# Fitting an antibody to a charged surface on a ketoreductase domain

A surface that mixes acidic and basic side chains with small residues and exposed backbone poses an awkward chemical problem. Charges and polar groups give up water when a binder covers them, so they need suitable partners, while small side chains offer little to pack against. Here such a surface belongs to a ketoreductase (KR) domain-containing protein from Fusarium oxysporum, and the binder is an antibody Fv. All structures and binding outcomes below are predictions from a computer model, and none has been measured.

Target sequence: MSSYVISGVSRGIGFELLRQLSENPANSVFGLVRNKAAVETKVAAEIGRSNIYIIQADTTDPDALKKAAQVVSEKTNGTLDYIIA

Starting antibody: VH: EVQLQESGPSLVKPSQTLSLTCSVTGDSITNGDLSWIRKFPGNKLEYMGYISYRGRTYYHPSLKSRISITRDTSKNQYYLQLNSVTTEDTATYYCARGSYVYWGQGTSVTVSS VL: DIVLTQSPATLSVTPGDSVSLSCRASQSVGYRLHWYQQKSHESPRLLIKYGDDPYSGIPSRFSGSGSGTDFTLSINSVETEDFGMYFCQQDNTLPSTFGGGTKLEIK

Predicted starting complex, target first:
């Protein structure tokens, strides 16, 4: 099982990384976005996998990034394998 | 909006092949994965397998010898075949998009002589 | 296969009551445990994913907790539309498996 955190996943390259890395159901793929509700709905419609976790975080806000890291650490039991910016 | 609908026979005789279709509207099937799940009498759910957006398949080990999941991207449809059915295959069959947010309405299949 | 045991099998409650539904796994599934509602003549509806993360649009009276082997779905102040079946599902280990369900019914 590999764990990935990806910033900027609402569209473009980040969204495609969600799609490709999540194809392996043993992976846990975390996406950081500004608007969780909108992106979560898009992911459900266009990718449709349960091993994708969308976290609301403004990547320009250090406090938001710190909170997002706590969520990821909790879900991965502190064992994050990859970070992609 | 993504919508899924199962279709196929409601009655199949033992030893025959059960064939079901999942028709998808609102998005191309090349954009997502599809799982087949069935619900037995008594409300027990069983994950049967999936086909990925690239066409790779995974089958439940107990079904691997008799299950096939395929698709036709030009028709935007998925197919389930289950060979050599018995009365124990009587269930409601669902197709669901991989996150299980989008489900079909289900189709009831009875295996009986 | 990972066995998910849901308890109780049936909960009989009056609207306005608060309830907790249990799902226990035969081995650890980490946080990869998801909850679904299925009402009569409807398809399953995703409620909670990853143990404690409600899906978009799910009413706030639904919440999830737990990790590893012991998970809880809580419904604060049950409403009449909440009656039906509730299932847990794990996707940590293939094959993915479901619990046997809890029926929430009116008292």
């Amino acid at each position: 099982m590999s764990s990935y955190v990806i910033s900027g996943v609402s569209r473009g390259i980040g969204f495609e990384l969600l799609r490709q890395l999540s194809e392996n159901p043993a992976n846990s793929v975390f996406g950081l976005v500004r608007n969780k509700a909108a992106v979560e709905t898009k992911v459900a419609a266009e990718i449709g996998r349960s091993n994708i976790y969308i976290i609301q975080a403004d990547t320009t806000d250090p406090d938001a990034l710190k909170k997002a890291a706590q969520v990821v650490s909790e879900k991965t039991n502190g064992t994050l394998d990859y970070i992609i910016a | 909006e993504v919508q899924l609908q199962e279709s196929g026979p409601s009655l199949v005789k033992p030893s025959q092949t059960l064939s079901l279709t999942c028709s998808v509207t609102g998005d191309s099937i090349t954009n997502g994965d599809l799982s087949w799940i069935r619900k037995f009498p008594g409300n027990k759910l069983e994950y049967m397998g999936y086909i990925s957006y690239r066409g790779r398949t995974y089958y439940h080990p107990s079904l691997k010898s008799r299950i096939s999941i395929t698709r036709d991207t030009s028709k935007n449809q998925y197919y389930l075949q289950l060979n050599s059915v018995t009365t124990e295959d009587t269930a409601t069959y669902y197709c669901a998009r991989g996150s299980y947010v989008y489900w079909g309405q289900g189709t009831s299949v009875t295996v009986s002589s | 296969d990972i066995v998910l045991t849901q308890s109780p099998a049936t909960l009989s409650v009056t609207p306005g009551d608060s309830v907790s539904l249990s799902c226990r796994a035969s081995q650890s599934v980490g946080y990869r445990l998801h909850w679904y509602q299925q009402k009569s003549h409807e398809s399953p509806r995703l409620l909670i994913k990853y143990g404690d993360d409600p899906y978009s649009g799910i009413p706030s009276r639904f919440s999830g907790s737990g990790s590893g082997t012991d998970f809880t779905l809580s419904i604060n102040s049950v409403e009449t539309e909440d009656f039906g079946m509730y299932f847990c599902q794990q996707d940590n280990t293939l094959p993915s498996t479901f619990g046997g369900g809890t029926k929430l019914e009116i008292k």

The prefixes H: and L: mark the antibody's heavy and light chains, and target residues carry no prefix. Numbering is sequential along each chain. Each candidate is built from the current lead, the best design so far, and compared with it.

## The charged edges of the site

The first candidate combines L:Tyr31→Lys with L:Asp53→Met. The tyrosine, in CDR-L1, packs against Glu74 and Lys75. The aspartate, in CDR-L2, forms a salt bridge with Lys36 and rests on the target's Tyr53, close to the like charge of Glu40. The pair brings a large predicted loss, and the model cannot place the antibody reliably. Removing a salt bridge and putting a lysine near Lys75 could each contribute.

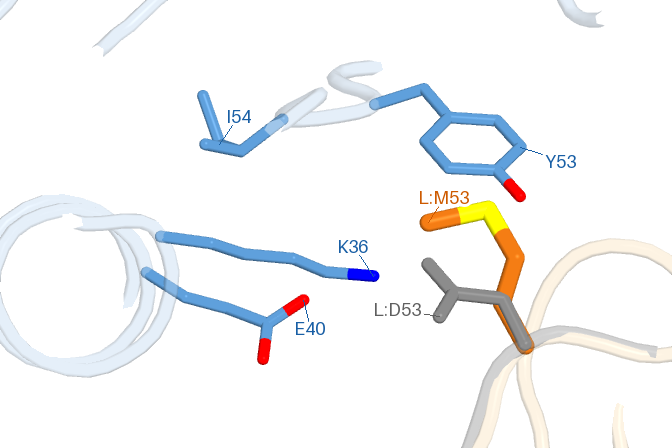
L:Asp53→Met beside Lys36, Glu40 and Tyr53, with the old side chain in gray, the new one in orange and target residues in blue. Only one of the repeated predictions is pictured each time, with dashes for its possible hydrogen bonds; only those that persist from model to model count as bonds in the text.

In CDR-H1, H:Asn31→Tyr is paired with H:Asp33→Ser. Position 31 makes a backbone hydrogen bond to Arg19, while the aspartate packs against Arg49 and pairs with its charge. This candidate ranks far worse and has no dependable pose. Serine cannot replace the salt bridge, although the bulkier tyrosine may share the blame.

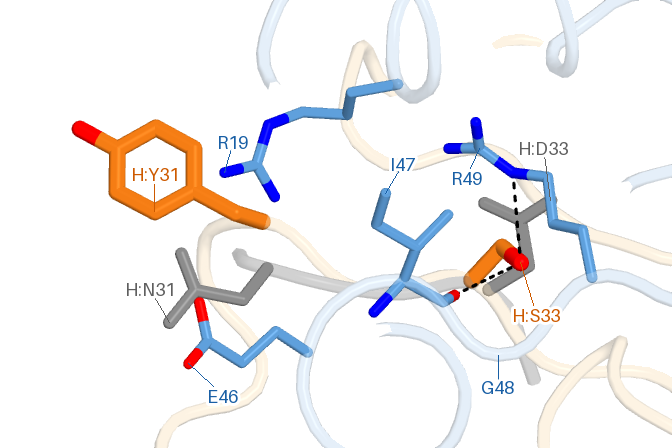
H:Asn31→Tyr and H:Asp33→Ser near Arg19, Ile47 and Arg49.

H:Tyr53→Asn shrinks a CDR-H2 residue whose ring lies against Arg19, Glu23 and Arg49. Predicted affinity increases, and this becomes the current lead. The asparagine hydrogen-bonds to Arg49, H:Asp33 gains a backbone bond with Ile47, and L:Arg32 trades a bond to Pro25 for one to Ser50. H:Gly98 loses its backbone bond with Gly48. A small amide probably suits this charged cluster better than an aromatic ring does.

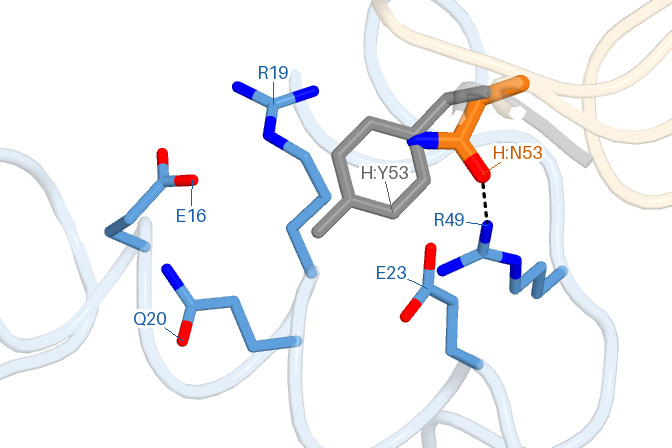
H:Tyr53→Asn among Arg19, Glu23 and Arg49.

L:Asp53→Thr alters only the aspartate that pairs with Lys36 and sits near Glu40. The substitution is predicted to weaken binding severely, leaving no credible complex. Threonine is polar but neutral, so the attraction to Lys36 appears to outweigh any repulsion from Glu40.

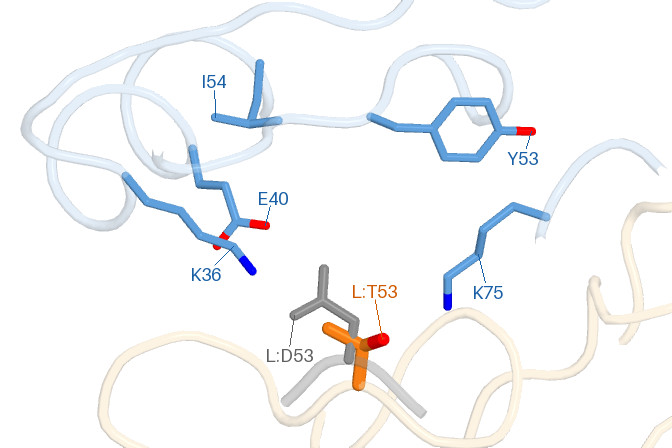
L:Asp53→Thr near Lys36, Glu40 and Tyr53.

## CDR-H3 and CDR-L1

H:Arg97→Leu replaces a CDR-H3 residue that hydrogen-bonds to the backbone of Ala45. The result is a predicted loss. Leucine finds no lasting contact, and although H:Thr30 picks up a bond to Ala45, CDR-H1 loses its bonds to Arg19 and Ile47 and its packing on Arg49. Carbonyls near the end of a helix often need hydrogen-bond donors, which may explain the preference for arginine.

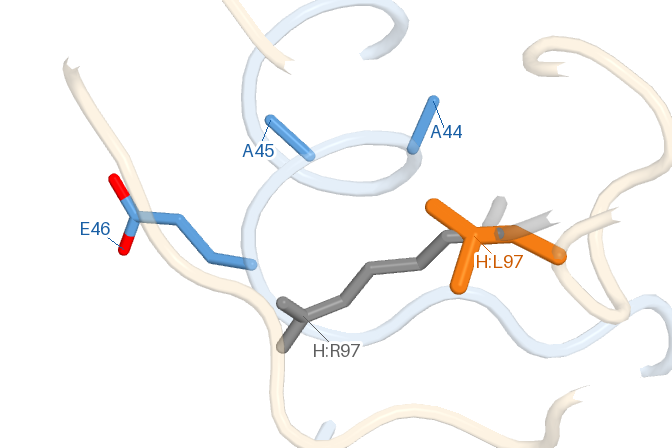
H:Arg97→Leu beside Ala44, Ala45 and Glu46.

In CDR-L1, L:Arg32→Phe changes a side chain that hydrogen-bonds to Ser50 and packs against Ser50 and Asn51. Predicted affinity decreases sharply, and the binding position becomes uncertain. A rigid ring with no donors is probably a poor partner for this polar loop.

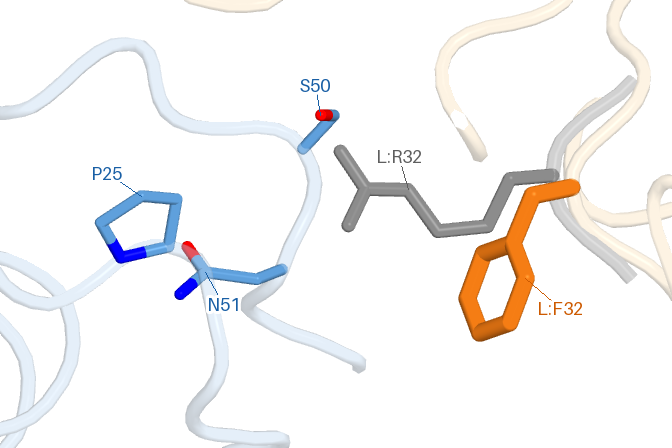
L:Arg32→Phe near Pro25, Ser50 and Asn51.

H:Gly98→Ile adds a side chain where CDR-H3 only grazes Ala44, Gly48 and Arg49. The candidate ranks far worse. Isoleucine and the neighboring H:Arg97 now pack on Gly48, but L:Arg32 loses its bond to Ser50, L:Lys49 stops packing on Glu40, and L:Asp52 approaches the like charge of Glu74. Branching right beside the backbone may strain the loop and shift the light chain.

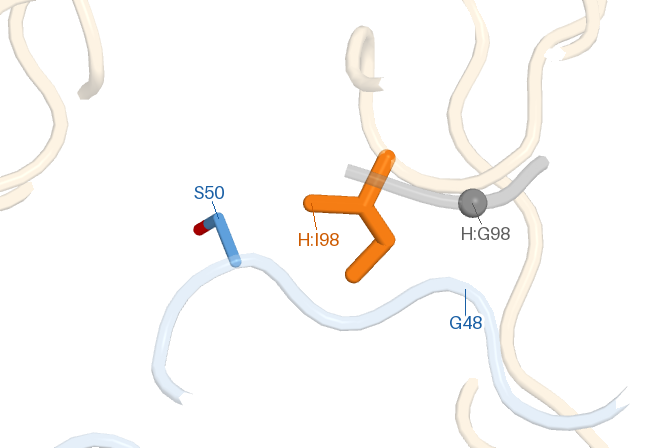
H:Gly98→Ile next to Gly48 and Ser50.

L:Tyr31→Leu substitutes an aliphatic group for the ring that rests on Lys75. A large predicted loss follows, with no trustworthy pose. Hydrophobicity alone seems insufficient here, and tyrosine's flat face or hydroxyl may be what matters.

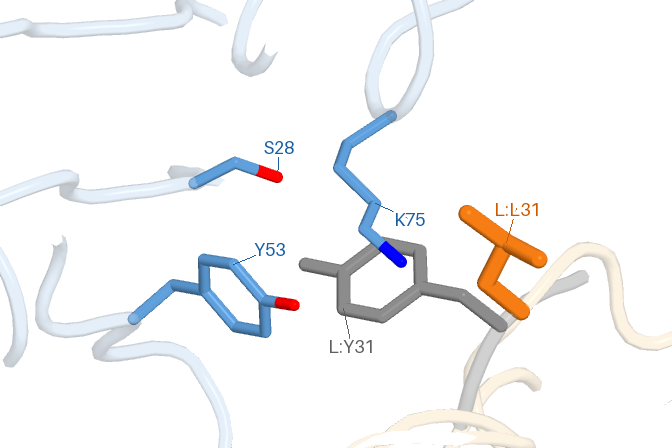
L:Tyr31→Leu near Ser28, Tyr53 and Lys75.

## Along and around the target helix

The next candidate introduces two rings, H:Asn53→Phe and L:Ser56→Tyr. The asparagine bonds to Arg49, while the CDR-L2 serine packs on Ala37 and hydrogen-bonds to its backbone and to Glu40. Together the substitutions are predicted to diminish binding. Phenylalanine packs on Arg19, Glu23 and Arg49, as the original tyrosine did, and L:Tyr56 keeps only the packing on Ala37. New bonds form elsewhere, to Gln20, Pro25 and Asn51, while L:Arg32 releases Ser50. Both substitutions give up hydrogen bonds, so either could be responsible.

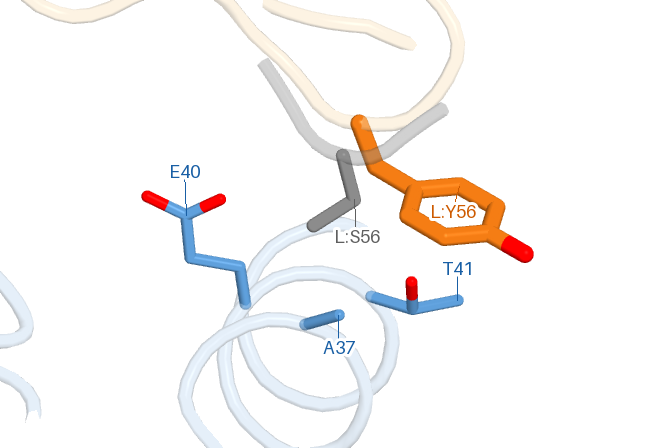
L:Ser56→Tyr beside Ala37, Glu40 and Thr41.

L:Tyr55→Phe removes the hydroxyl from a CDR-L2 residue in light contact with Glu40, Thr41 and Ala44. It ranks worse than the current lead. Phenylalanine packs on Glu40, and the contacts offer no clear reason for the decline.

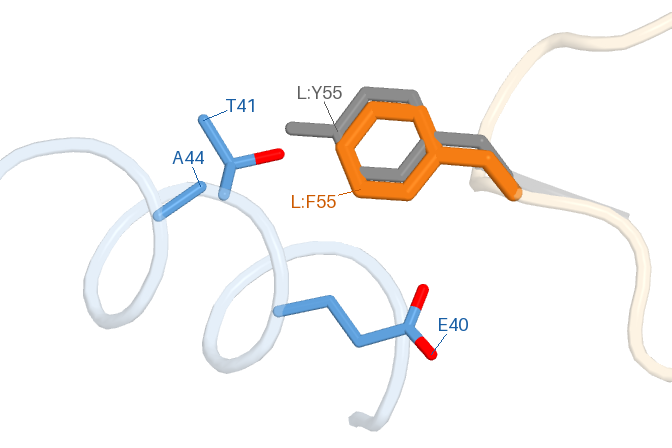
L:Tyr55→Phe near Glu40, Thr41 and Ala44.

L:Lys49→Trp changes a framework residue that packs on Glu40 and forms a salt bridge with it, despite lying near Lys36. Predicted affinity decreases steeply, and the model settles on no convincing arrangement. Tryptophan cannot balance the glutamate's charge and may also be too bulky.

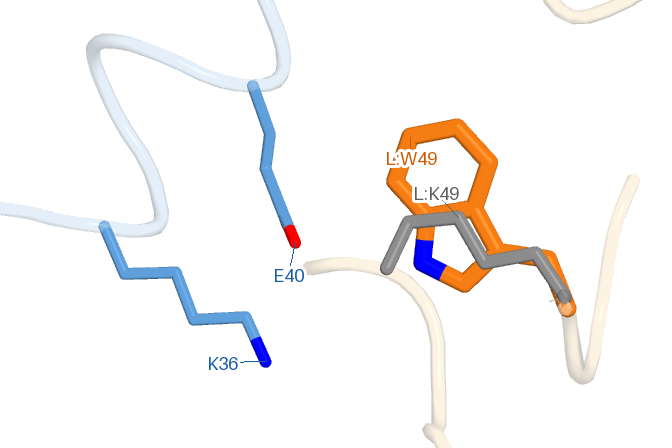
L:Lys49→Trp near Lys36 and Glu40.

H:Ser99→Met and H:Val101→Met lengthen two CDR-H3 side chains, which pack on Ser50 and Ala44, respectively. This pair ranks far worse. H:Met99 still touches Ser50, but H:Met101 has no consistent partner, and H:Asp33 no longer packs on Arg49. The longer chains may fit poorly against such small residues, though their effects cannot be separated.

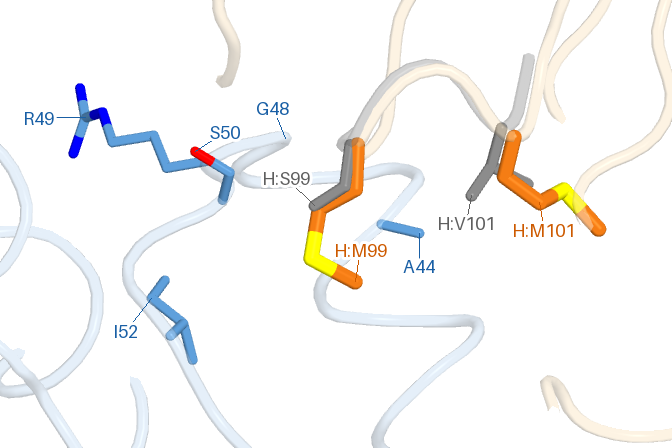
H:Ser99→Met and H:Val101→Met near Ala44, Gly48, Arg49 and Ser50.

At the two ends of CDR-H3, H:Arg97→Tyr accompanies H:Tyr102→Leu. The arginine bonds to the backbone of Ala45, and the tyrosine covers Ala44 and Ala45. The combination is predicted to weaken binding greatly, and its placement is unreliable. Losing the arginine fits the earlier decline at that position, but losing the ring at 102 may add to the cost.

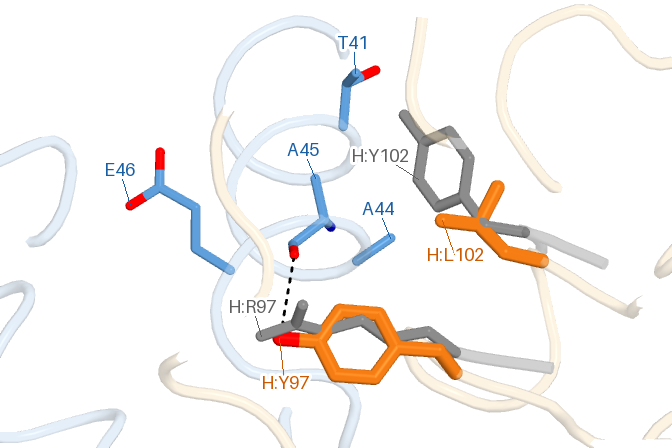
H:Arg97→Tyr and H:Tyr102→Leu around Thr41, Ala44 and Ala45.

## CDR-L2 and the heavy-chain loops

L:Tyr50→Trp enlarges a CDR-L2 ring that packs on Ser50 and the target's Tyr53. This residue also hydrogen-bonds to the backbones of Ser50 and Ile52 and, through its own backbone, to Lys75. The substitution is predicted to boost binding and is carried into a new lead. Tryptophan packs on Phe30, Asn51, Tyr53 and Lys75 while keeping the bonds to Ser50 and Lys75. L:Tyr31 gains a bond to Glu74 and H:Gly98 regains its bond with Gly48, although L:Arg32's bond to Ser50 and L:Lys49's packing on Glu40 disappear. The indole probably helps by covering more of the aromatic patch on the strands while still supplying a donor.

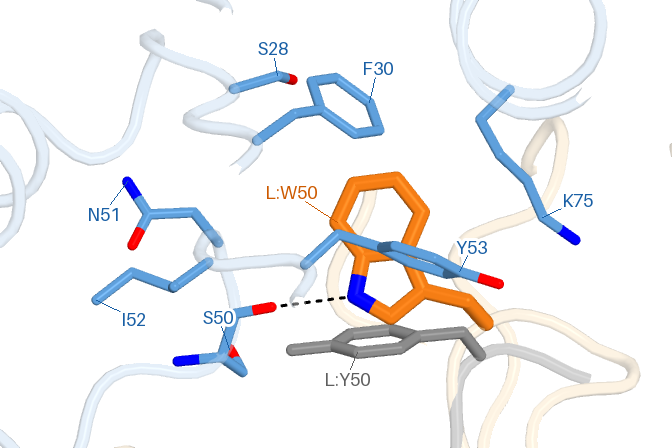
L:Tyr50→Trp among Phe30, Ser50, Asn51, Tyr53 and Lys75.

H:Tyr102→Phe takes the hydroxyl off the ring covering Ala44 and Ala45. Predicted affinity is essentially unchanged, so the current lead keeps tyrosine. Phenylalanine covers the same alanines, suggesting that the ring supplies the useful contact.

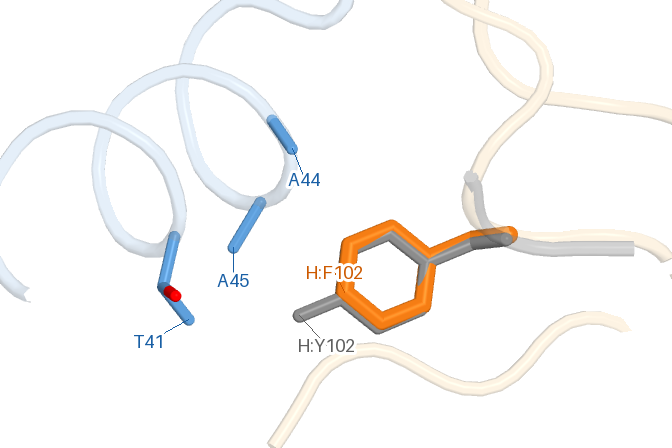
H:Tyr102→Phe beside Thr41, Ala44 and Ala45.

H:Gly98→Leu and H:Ser99→Asp change adjacent CDR-H3 residues. Both form backbone hydrogen bonds with Gly48, and the serine also packs on Gly48 and Arg49. The pair yields a predicted gain and joins the current lead. Both backbone bonds survive, the aspartate extends the packing to Ser50, and H:Arg97 gains a bond to the Ile47 backbone. H:Asn53 switches from Arg49 to Glu23, while CDR-H1 loses its bond to Arg19 and its packing on Arg49.

An acid near Arg49 is plausibly favorable, although no new salt bridge appears. Leucine branches farther from the backbone than isoleucine and may be easier to accommodate, but the surrounding sequence has also changed since that candidate. Neither substitution can be credited alone.

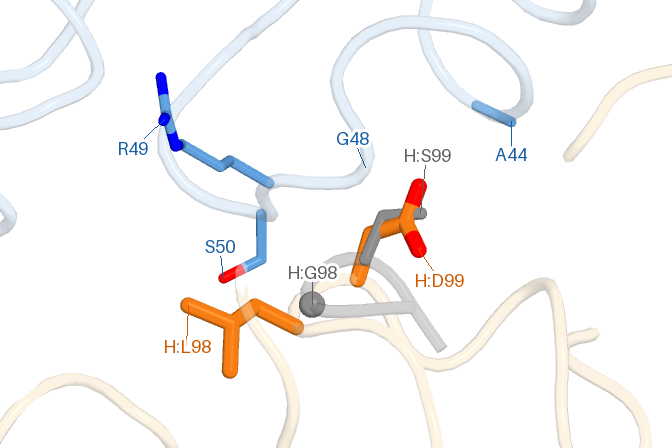
H:Gly98→Leu and H:Ser99→Asp near Gly48, Arg49 and Ser50.

H:Asp27→Ser removes a charge from a CDR-H1 residue that just brushes Ala45. The candidate ranks about level with the current lead and is not adopted. Serine makes the same faint contact, as might be expected at the interface's edge.

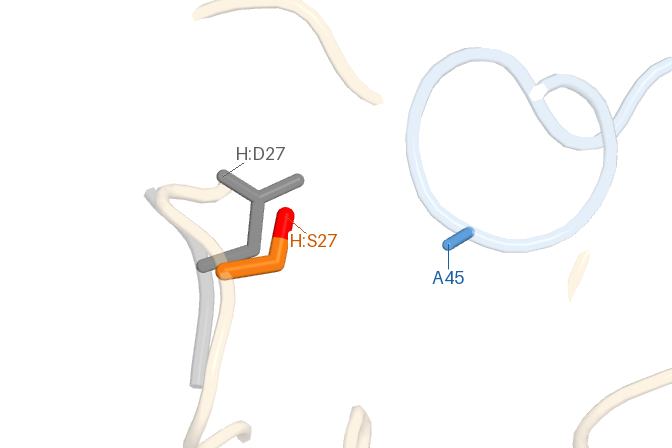
H:Asp27→Ser near Ala45.

L:Asp53→Leu is combined with L:Ser56→Ala. The aspartate still pairs with Lys36 and rests on Tyr53, while the serine packs on Ala37 and makes a backbone hydrogen bond to Glu40. The outcome is a large predicted loss, without a well-defined complex. As with methionine and threonine at this position, the salt bridge is forfeited, though the alanine's share is unknown.

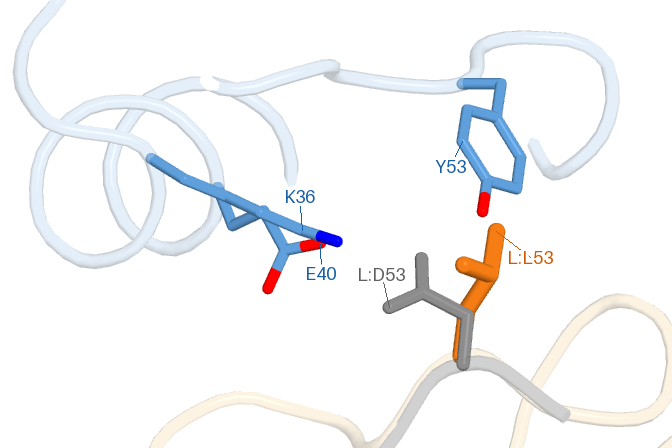
L:Asp53→Leu near Lys36, Glu40 and Tyr53.

## The assembled interface

The best design carries H:Tyr53→Asn, L:Tyr50→Trp, H:Gly98→Leu and H:Ser99→Asp. It ranks far better than the starting antibody, and its interface is predicted with confidence.

Final antibody: VH: EVQLQESGPSLVKPSQTLSLTCSVTGDSITNGDLSWIRKFPGNKLEYMGYISNRGRTYYHPSLKSRISITRDTSKNQYYLQLNSVTTEDTATYYCARLDYVYWGQGTSVTVSS VL: DIVLTQSPATLSVTPGDSVSLSCRASQSVGYRLHWYQQKSHESPRLLIKWGDDPYSGIPSRFSGSGSGTDFTLSINSVETEDFGMYFCQQDNTLPSTFGGGTKLEIK

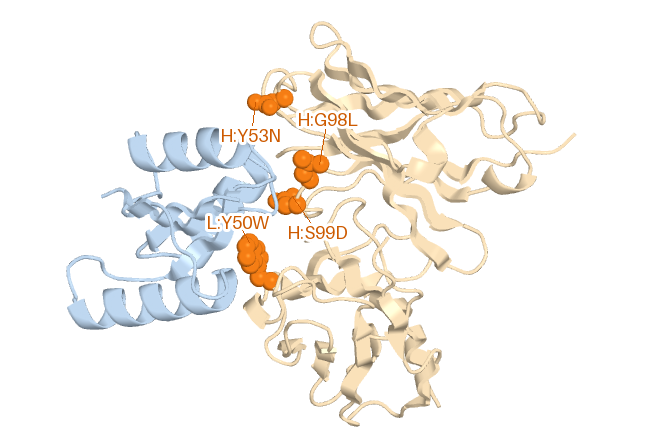
The whole final complex, with the target in pale blue, the antibody in pale orange and the substituted side chains as orange spheres.

The predictions favor a binder that answers this site's charges individually. L:Asp53 pairs with Lys36 and L:Lys49 with Glu40, and replacing either alone brings a large predicted loss. The modelled interface also pairs H:Asp33 with Arg49, H:Arg54 with Glu23 and L:Asp52 with Lys75, although these are not tested in isolation.

Around the loop from Gly48 to Asn51 and the helix before it, the model favors hydrogen bonding: arginine at H:97 and L:32, a small amide at H:53, and backbone pairing with Gly48 through H:Leu98 and H:Asp99. Aromatic rings are favored at particular places, with tryptophan at L:50 over Phe30 and Tyr53, tyrosine at L:31 and L:55, and tyrosine or phenylalanine at H:102 over the two alanines.

The changes predicted to diminish binding, and so best avoided, include neutralizing the partners of Lys36 and Glu40, replacing the contacting arginines at H:97 and L:32 with hydrophobic residues, and crowding CDR-H3 with isoleucine at 98 or paired methionines at 99 and 101. Added bulk pays most clearly where the target offers an aromatic patch and the new side chain can still hydrogen-bond.